The target is a YgjP-like metallopeptidase domain-containing protein.

Target sequence: MKKSATPDWEPLEETVPFDLFKAEVQAWAQRLEVTPHEIHLRPMKRKWASCSSRGRLTFDTELLRQPAEFRREVIVHELLHLKVPNHGPLFKALLRAYLASDS

Starting nanobody, numbered sequentially along the chain: QVQLQESGGGLVQPGGSLRLSCAASGDTFSIGSMGWYRQSPGKQRELVATINGKGRTYHVYSVKGRFTISRENAKNAWYLQMNSLKPEDTGVYYCHATTETPEKSWGQGTQVTVSS

Predicted complex (target, then binder):
């Protein structure tokens, strides 16, 4: 798949297999130097993801049908909670930094 | 909290056009991305199109070239221009927003019926 430039139209990819999604989460975990306790995928009505205090990450199954850029944003966001528990200025600055280095 | 209200649905002949609108109110500064889903009779709700905070748009293959998502930040609104409509596009269309934490927000839905 070609790297996206800012076109008016980008088709959505087919549903990503769970094994590929899990590998993406583990790759980002290595980059962020964190170790999630568990990684789960289940339907979620109100959130795209959540992170428990014990390090369990849960992601909405609908993420497998979302654009890769959005999926990456959610993955990095939830993994970052393993380092920085709140959404203060530090969290936001780190999130932007990690996402910018990969875009 | 963010509240979403759809409008613009209706009955249209095949080949016709409709423009769906979604208006957001409440904590609209927390909205990061916006989109449209649809639910056909007997099927699960499925993504149709999204537009992210940078203005990049994504559409599912089945609507490529026919539907265009757009947004108007000054009004906290986004739109789905639906052209060359087909009977299989019939369904309830829901606007959707993702907030910064990343939570989901849904509208109530607007009916689109494509029938001769």
């Amino acid at each position: 798949m070609k790297k996206s430039a800012t076109p008016d139209w980008e088709p959505l990819e087919e549903t990503v297999p769970f094994d590929l999604f899990k590998a993406e989460v583990q790759a980002w975990a290595q980059r962020l130097e964190v170790t999630p306790h568990e990684i789960h995928l289940r339907p979620m009505k109100r959130k795209w993801a959540s992170c428990s205090s014990r390090g369990r990450l849960t992601f909405d199954t609908e993420l497998l049908r979302q654009p890769a850029e959005f999926r990456r944003e959610v993955i990095v966001h939830e993994l970052l909670h393993l380092k920085v528990p709140n959404h203060g200025p530090l969290f936001k600055a780190l999130l932007r930094a990690y996402l910018a280095s990969d875009s | 909290q963010v509240q979403l209200q759809e409008s613009g649905g209706g009955l249209v002949q095949p080949g016709g056009s409709l423009r769906l609108s979604c208006a957001a109110s409440g904590d609209t500064f927390s909205i990061g991305s916006m989109g449209w889903y649809r639910q056909s009779p007997g099927k699960q709700r499925e993504l149709v199109a999204t537009i992210n905070g940078k203005g990049r748009t994504y559409h599912v293959y089945s609507v490529k070239g026919r539907f265009t998502i757009s947004r108007e930040n000054a009004k906290n609104a986004w739109y789905l221009q639906m052209n060359s409509l087909k009977p299989e596009d019939t369904g309830v269309y829901y606007c959707h927003a993702t907030t910064e934490t990343p939570e989901k927000s849904w509208g109530q839905g607007t009916q689109v019926t494509v029938s001769s």

All structures and binding outcomes here come from computational predictions, not measurements.

## Mutant 1

Is R56->M/T57->S likely to strengthen binding? No, the predicted effect is neutral, and the starting design stays as the current lead.

In the binder's CDR2, R56 forms a salt bridge with target E69, whereas uncharged M56 only grazes target D8. S57 keeps threonine's hydrogen bond to the D8 backbone and adds backbone pairing with target D8 and E10. Either the salt bridge matters little or the new pairing offsets its loss.

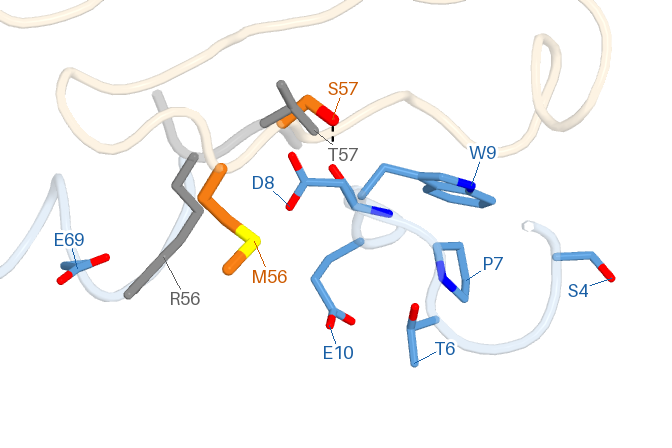
R56->M/T57->S near target D8, E10 and E69, with old side chains gray, new ones orange and target residues blue. These views use one predicted model apiece and draw its polar contacts as dashes; some don't hold up in repeat predictions, and the text doesn't count them.

## Mutant 2

Tighter or looser binding after H59->V/T98->L? Much looser, by prediction, so neither mutation is kept.

Binder H59, in CDR2, pairs its backbone with target E10. T98, in CDR3, hydrogen-bonds to target W48 and rests against W48 and F70. The mutant cannot be placed reliably on the target, so its contacts are unknown. Leucine may be too bulky beside those aromatic rings, but the valine could also be responsible.

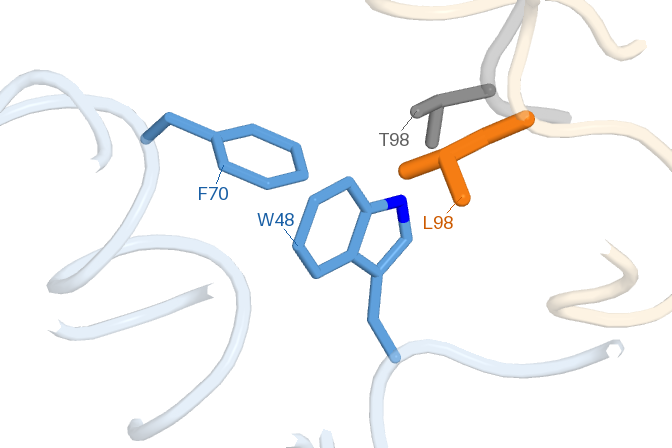
T98->L beside target W48 and F70, with the mutant laid onto the earlier design's pose.

## Mutant 3

Would T57->I/T101->L be preferred over the current lead for engaging the target? Yes, it is predicted to bind better and becomes the current lead.

Binder I57 gives up a hydrogen bond to the target D8 backbone, but lies against W9 and pairs its backbone with E10. In CDR3, T101 touches only target H87, while L101 reaches a helical patch of F70, E73, V74 and H77 and makes a backbone hydrogen bond to H77. Binder P102 shifts from target W48 and H77 to A49, and binder Y37 and K104 pick up target E62 and K45, respectively. Both mutations cover nonpolar surface, which plausibly explains the gain, though their shares cannot be separated.

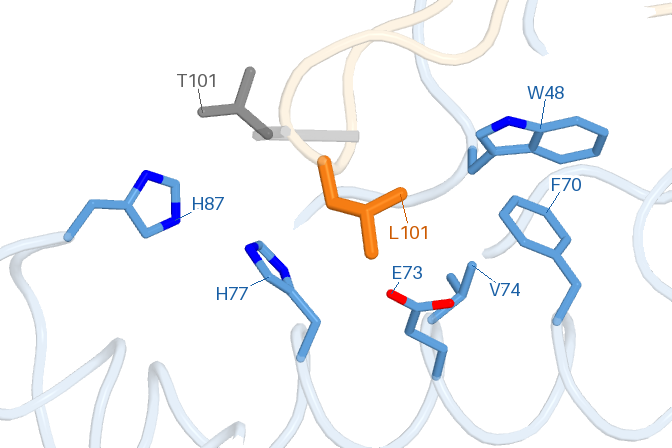
T101->L among target W48, F70, E73, V74, H77 and H87.

## Mutant 4

Does Y58->H/L101->R reduce the binder's affinity for the target? Yes, predicted affinity decreases, and the current lead stands.

In CDR2, H58 keeps tyrosine's contacts with target E10, L12 and P67 and adds a hydrogen bond to the E10 backbone. Binder R101 leaves the helical patch for target H87, and P102 returns to W48 and H77. Salt bridges from binder K54 to target E69 and binder R56 to target E10 disappear, as does Y37's contact with target E62. A likely cost is that proline only partly covers the surface leucine vacates.

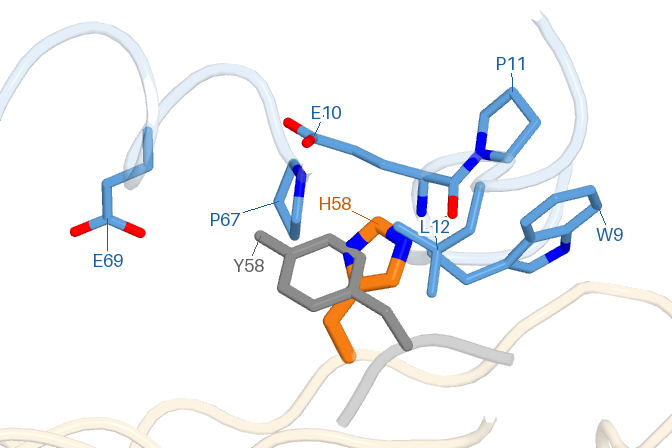
Y58->H beside target E10, L12, P67 and E69.

## Mutant 5

Does L101->R/P102->F lose affinity for the target? No, it gains affinity in the model and takes over as the current lead.

Binder R101 again moves to target H87, but now F102 fills the vacated patch. It keeps proline's backbone pairing with target W48 and, in place of A49, contacts W48, F70, E73, V74 and H77. A large aromatic ring suits this largely nonpolar surface. Since the same arginine appears in the less favorable mutant 4, phenylalanine is the likelier source of the gain. Binder E103 and K104 lose their packing against target K47 and K45, respectively.

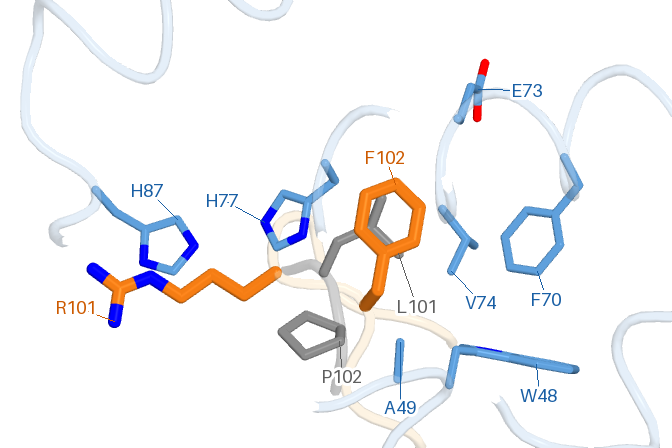
L101->R/P102->F among target W48, F70, E73, V74, H77 and H87.

## Mutant 6

Is R56->P/E100->P likely to strengthen binding? No, the prediction is that it weakens it, so both mutations are dropped.

Binder R56 forms salt bridges with target E10 and E69, while P56 only brushes E69; the bridge from binder K54 to E69 also goes. CDR3 position 100 hardly reaches target H77 with either side chain. Mutant 1 tolerates losing the arginine, so charge may not be the whole explanation. Proline restricts the backbone and could strain either loop.

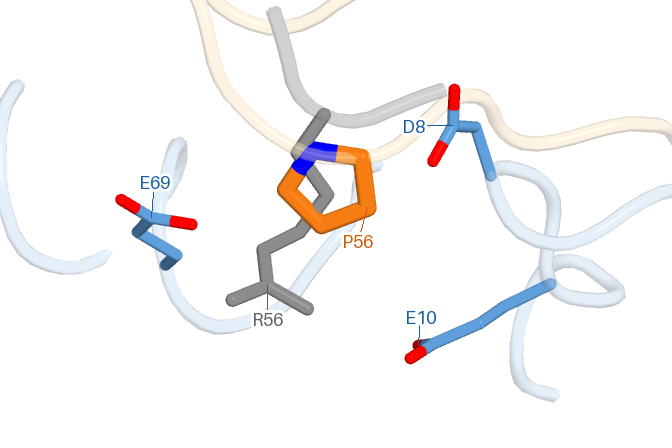
R56->P near target D8, E10 and E69.

## Mutant 7

Tighter or looser binding after Y58->H/T98->S? Neither, really, according to the model, and the current lead is unchanged.

Binder H58 covers target E10, L12 and P67 as tyrosine does. S98 retains the hydrogen bond to target W48 and the contact with F70, but no longer packs against W48. Binder K54 loses its bridge to target E69, and framework W106 its hydrogen bond to the target K45 backbone. Histidine's tolerance here suggests that mutant 4 suffers mainly from removing L101 with no F102 to replace it.

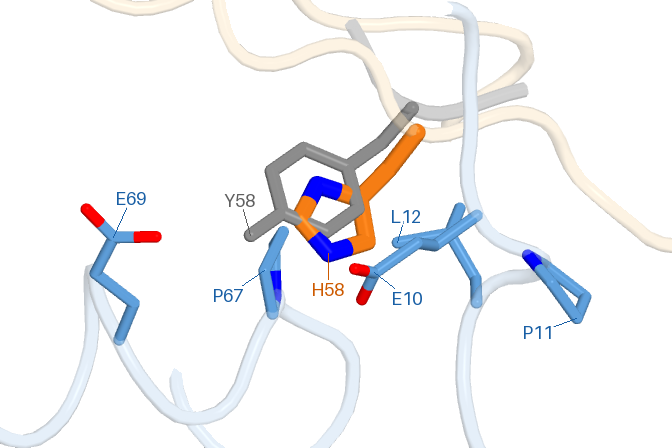
Y58->H next to target E10, P11, L12, P67 and E69.

## Mutant 8

Would Y58->K/R101->T be preferred over the current lead? No, neither is predicted to bind better, so the current lead stays.

Binder K58 keeps target E10 and P67, loses L12, and forms salt bridges with E10 and E13. Lysine suits this acidic stretch, but exposed salt bridges often add little because water competes for the charges. Binder T101 touches target H87 just as arginine does, and the W106 hydrogen bond is lost.

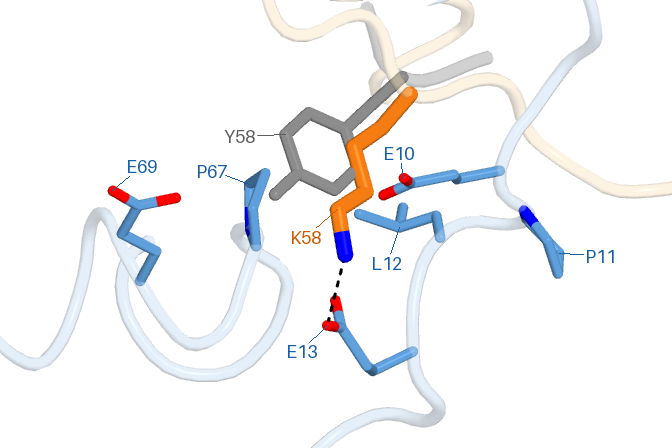
Y58->K near target E10, L12, E13 and P67.

## Mutant 9

Does T98->S/R101->S reduce affinity for the target? No, computed affinity seems steady, and neither mutation is adopted.

Binder S98 again holds the hydrogen bond to target W48 and touches F70, while giving up packing on W48. S101 loses target H87 and only skims H77. With F102 covering the helical patch, the side chain at 101 appears to contribute little.

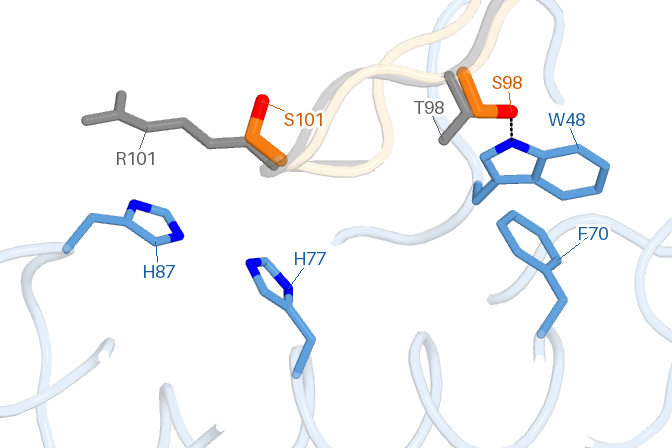
T98->S/R101->S near target W48, F70, H77 and H87.

## Mutant 10

Does E103->K/K104->D lose affinity for the target? Yes, the predicted loss is large, and the current lead is retained.

In CDR3, E103 has only glancing contact with target R46 and K47. K104 is deeply involved: it hydrogen-bonds to the target M44 backbone, pairs its backbone with R46, lies along R46, K47 and W48, and forms a salt bridge with D60. No dependable complex emerges for the mutant. Aspartate is too short to mimic lysine and would put a negative charge near D60, although K103 beside a basic target loop may also hurt.

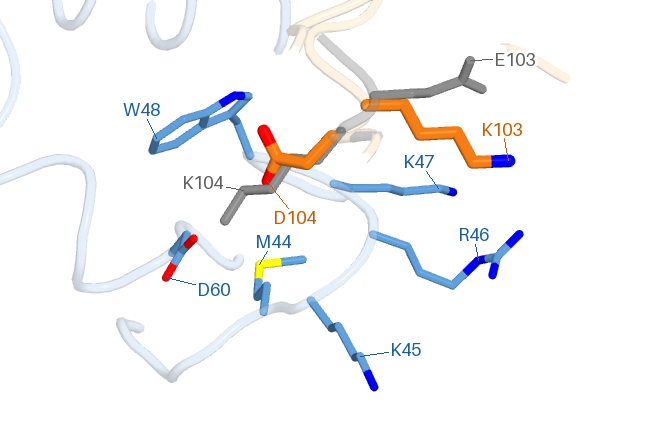
E103->K/K104->D near target M44, R46, K47, W48 and D60, with the mutant laid onto the earlier design's pose.

## Mutant 11

Is R101->W/E103->Y likely to strengthen binding? No, it is modelled as neutral and is not carried forward.

Binder W101 extends beyond target H87 to H77, F91 and K92. Y103 settles against target K47, which glutamate scarcely reaches. The contacts do not explain why this extra coverage brings no predicted gain.

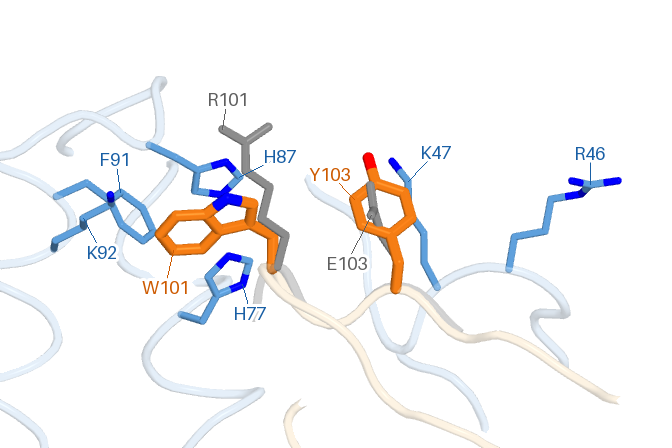
R101->W/E103->Y near target K47, H77, H87, F91 and K92.

## Mutant 12

Tighter or looser binding after H96->N/T98->V? Neither, in the prediction, so the current lead remains.

In CDR3, H96 leans on target W48, whereas N96 makes no lasting contact. Binder V98, similar in shape to threonine, keeps the packing against target W48 and F70 without the hydrogen bond. The K54 bridge and W106 hydrogen bond also vanish. With both serine and valine tolerated, small size seems to matter more at 98 than a hydroxyl.

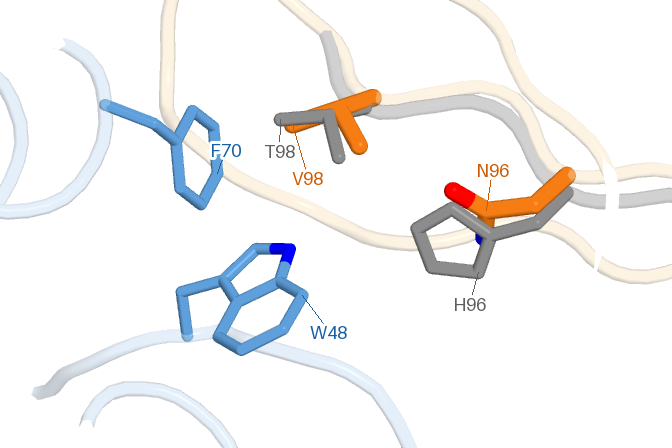
H96->N/T98->V beside target W48 and F70.

## Mutant 13

Would I57->R/E100->Q be preferred over the current lead? No, their predicted binding is about equal, and the current lead stays.

Binder R57 preserves the contact with target W9 and the backbone pairing with E10, and adds a salt bridge to D8. Arginine's long hydrocarbon stem can apparently stand in for isoleucine. Q100, like glutamate, only grazes target H77, while binder T50 gains contact with target P67.

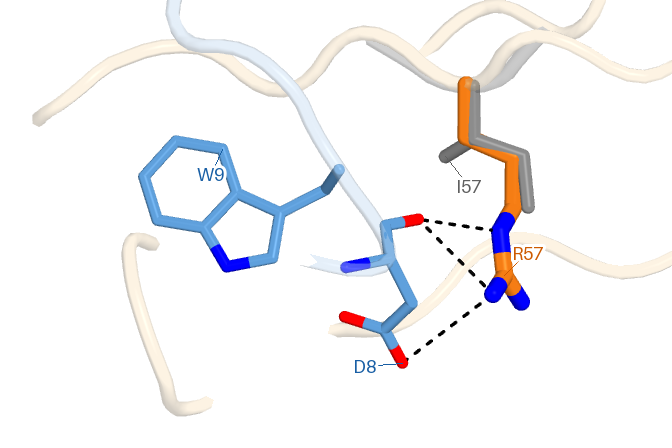
I57->R beside target D8 and W9.

## Mutant 14

Does S33->H/E100->R reduce affinity for the target? No, it seems steady in the model, and neither mutation is kept.

In CDR1, S33 hardly reaches target F70, but the larger H33 rests on it and hydrogen-bonds to E73. Binder R100 stays at the fringe of target H77, so charge there seems unimportant. Framework V60 gains contact with target L12, while the K54 bridge and W106 hydrogen bond are lost. These changes may simply balance.

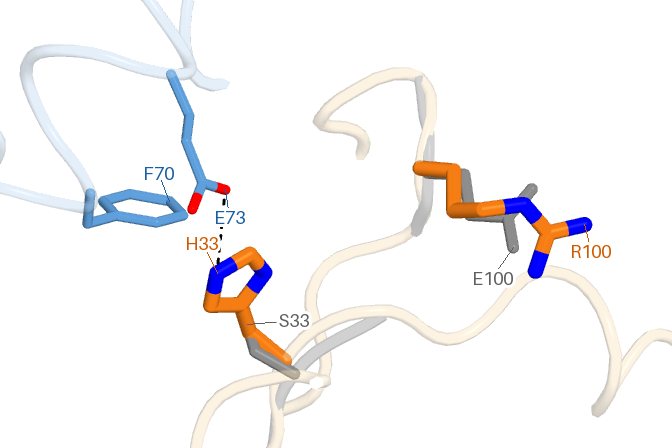
S33->H/E100->R, shown with target F70 and E73.

## Mutant 15

Does S33->T/N52->V lose affinity for the target? No, predicted affinity is preserved, without displacing the current lead.

Binder T33 makes fuller contact with target F70 than serine does. In CDR2, V52 trades asparagine's hydrogen bond to target E69 for packing against E69 and F70. Binder T50 gains target P67, but H96 leaves target W48, and the K54 and W106 interactions lapse. Nonpolar contact appears able to replace polar contact here, with no net benefit.

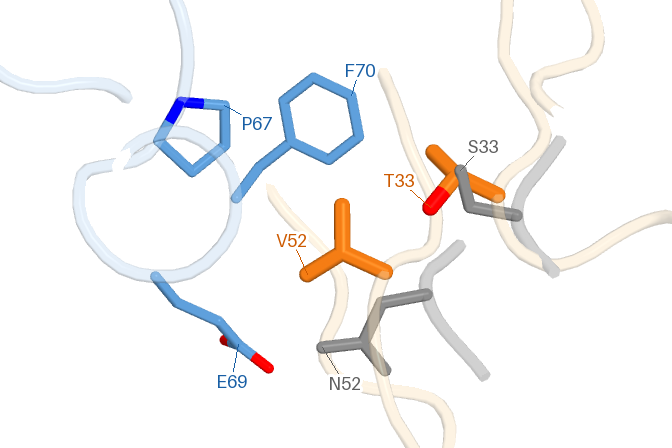
S33->T/N52->V near target P67, E69 and F70.

## Mutant 16

Is R56->N/Y58->K likely to strengthen binding? No, the computed effect is neutral, so the current lead holds.

Binder N56 loses the salt bridges to target E10 and E69 and only brushes E69. K58 keeps tyrosine's contacts with target E10, L12 and P67 and forms bridges to E10 and E13; the W106 hydrogen bond goes. Lysine may make up for the missing arginine. Tolerance of both methionine and asparagine at 56 also points toward a proline-specific cost in mutant 6.

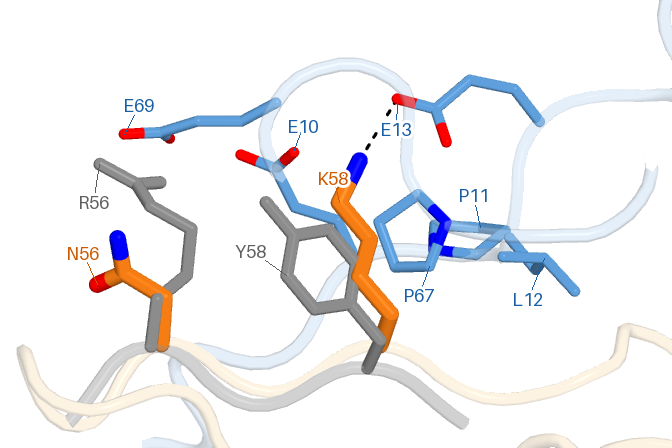
R56->N/Y58->K near target E10, L12, E13, P67 and E69.

## Mutant 17

Tighter or looser binding after T98->L/K104->L? Far looser, the model predicts, and both mutations are discarded.

The prediction gives no trustworthy placement for this mutant. Binder L98 might crowd target W48 and F70, where threonine fits. L104 cannot reproduce lysine's salt bridge to target D60 or a side-chain hydrogen bond to the M44 backbone. Mutant 2 also carries L98 and mutant 10 also removes K104, so both changes are suspect, but neither is tested alone.

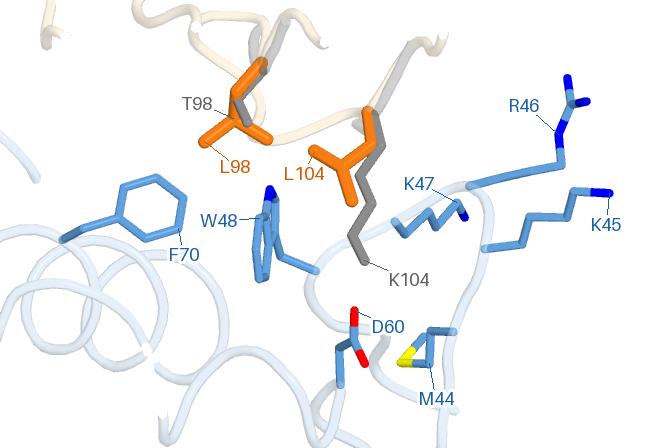
T98->L/K104->L near target M44, R46, W48, D60 and F70, with the mutant laid onto the earlier design's pose.

## The final design and what the target wants

The best design overall is mutant 5, which carries T57->I/T101->R/P102->F relative to the start. It is predicted to bind far better than the starting nanobody, with a confidently modelled interface.

Final sequence: QVQLQESGGGLVQPGGSLRLSCAASGDTFSIGSMGWYRQSPGKQRELVATINGKGRIYHVYSVKGRFTISRENAKNAWYLQMNSLKPEDTGVYYCHATTERFEKSWGQGTQVTVSS

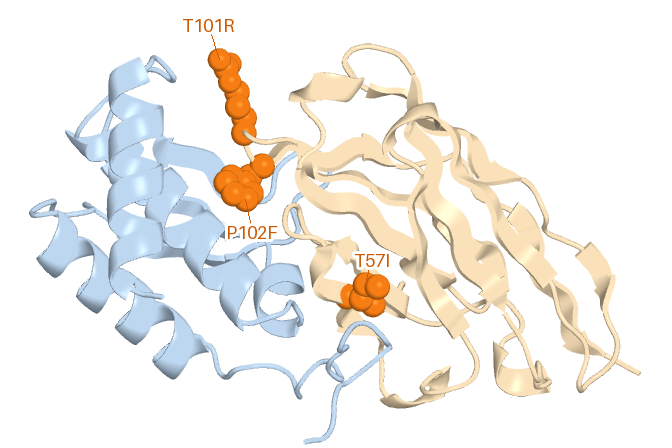
The final complex, with the target pale blue, the binder pale orange and side chains that differ from the start as orange spheres.

The predictions favor a large hydrophobic side chain on the target's F70, E73, V74 and H77 patch. Leucine at binder 101 can cover it, but the best design uses phenylalanine at 102, which also reaches target W48. With F102 present, position 101 accepts arginine, threonine, serine or tryptophan. Nearby, the predictions favor keeping K104, whose length and charge suit the target's M44–W48 loop and D60, and a small residue at 98: threonine, serine or valine.

In CDR2, the favored designs pair the backbone of binder 57 and 59 with the target's E10–L12 stretch. Isoleucine or arginine at 57 covers target W9, and tyrosine, histidine or lysine at 58 lies against E10 and P67. Extra salt bridges here bring no clear predicted gain, nor do added contacts from binder 33, 52 and 103.

The predictions argue against leaving the helical patch poorly covered, replacing K104, placing leucine at 98, or introducing prolines at 56 and 100. H59->V and E103->K also warrant caution. Each of these warnings rests on paired mutations, so the blame for any single change remains an inference.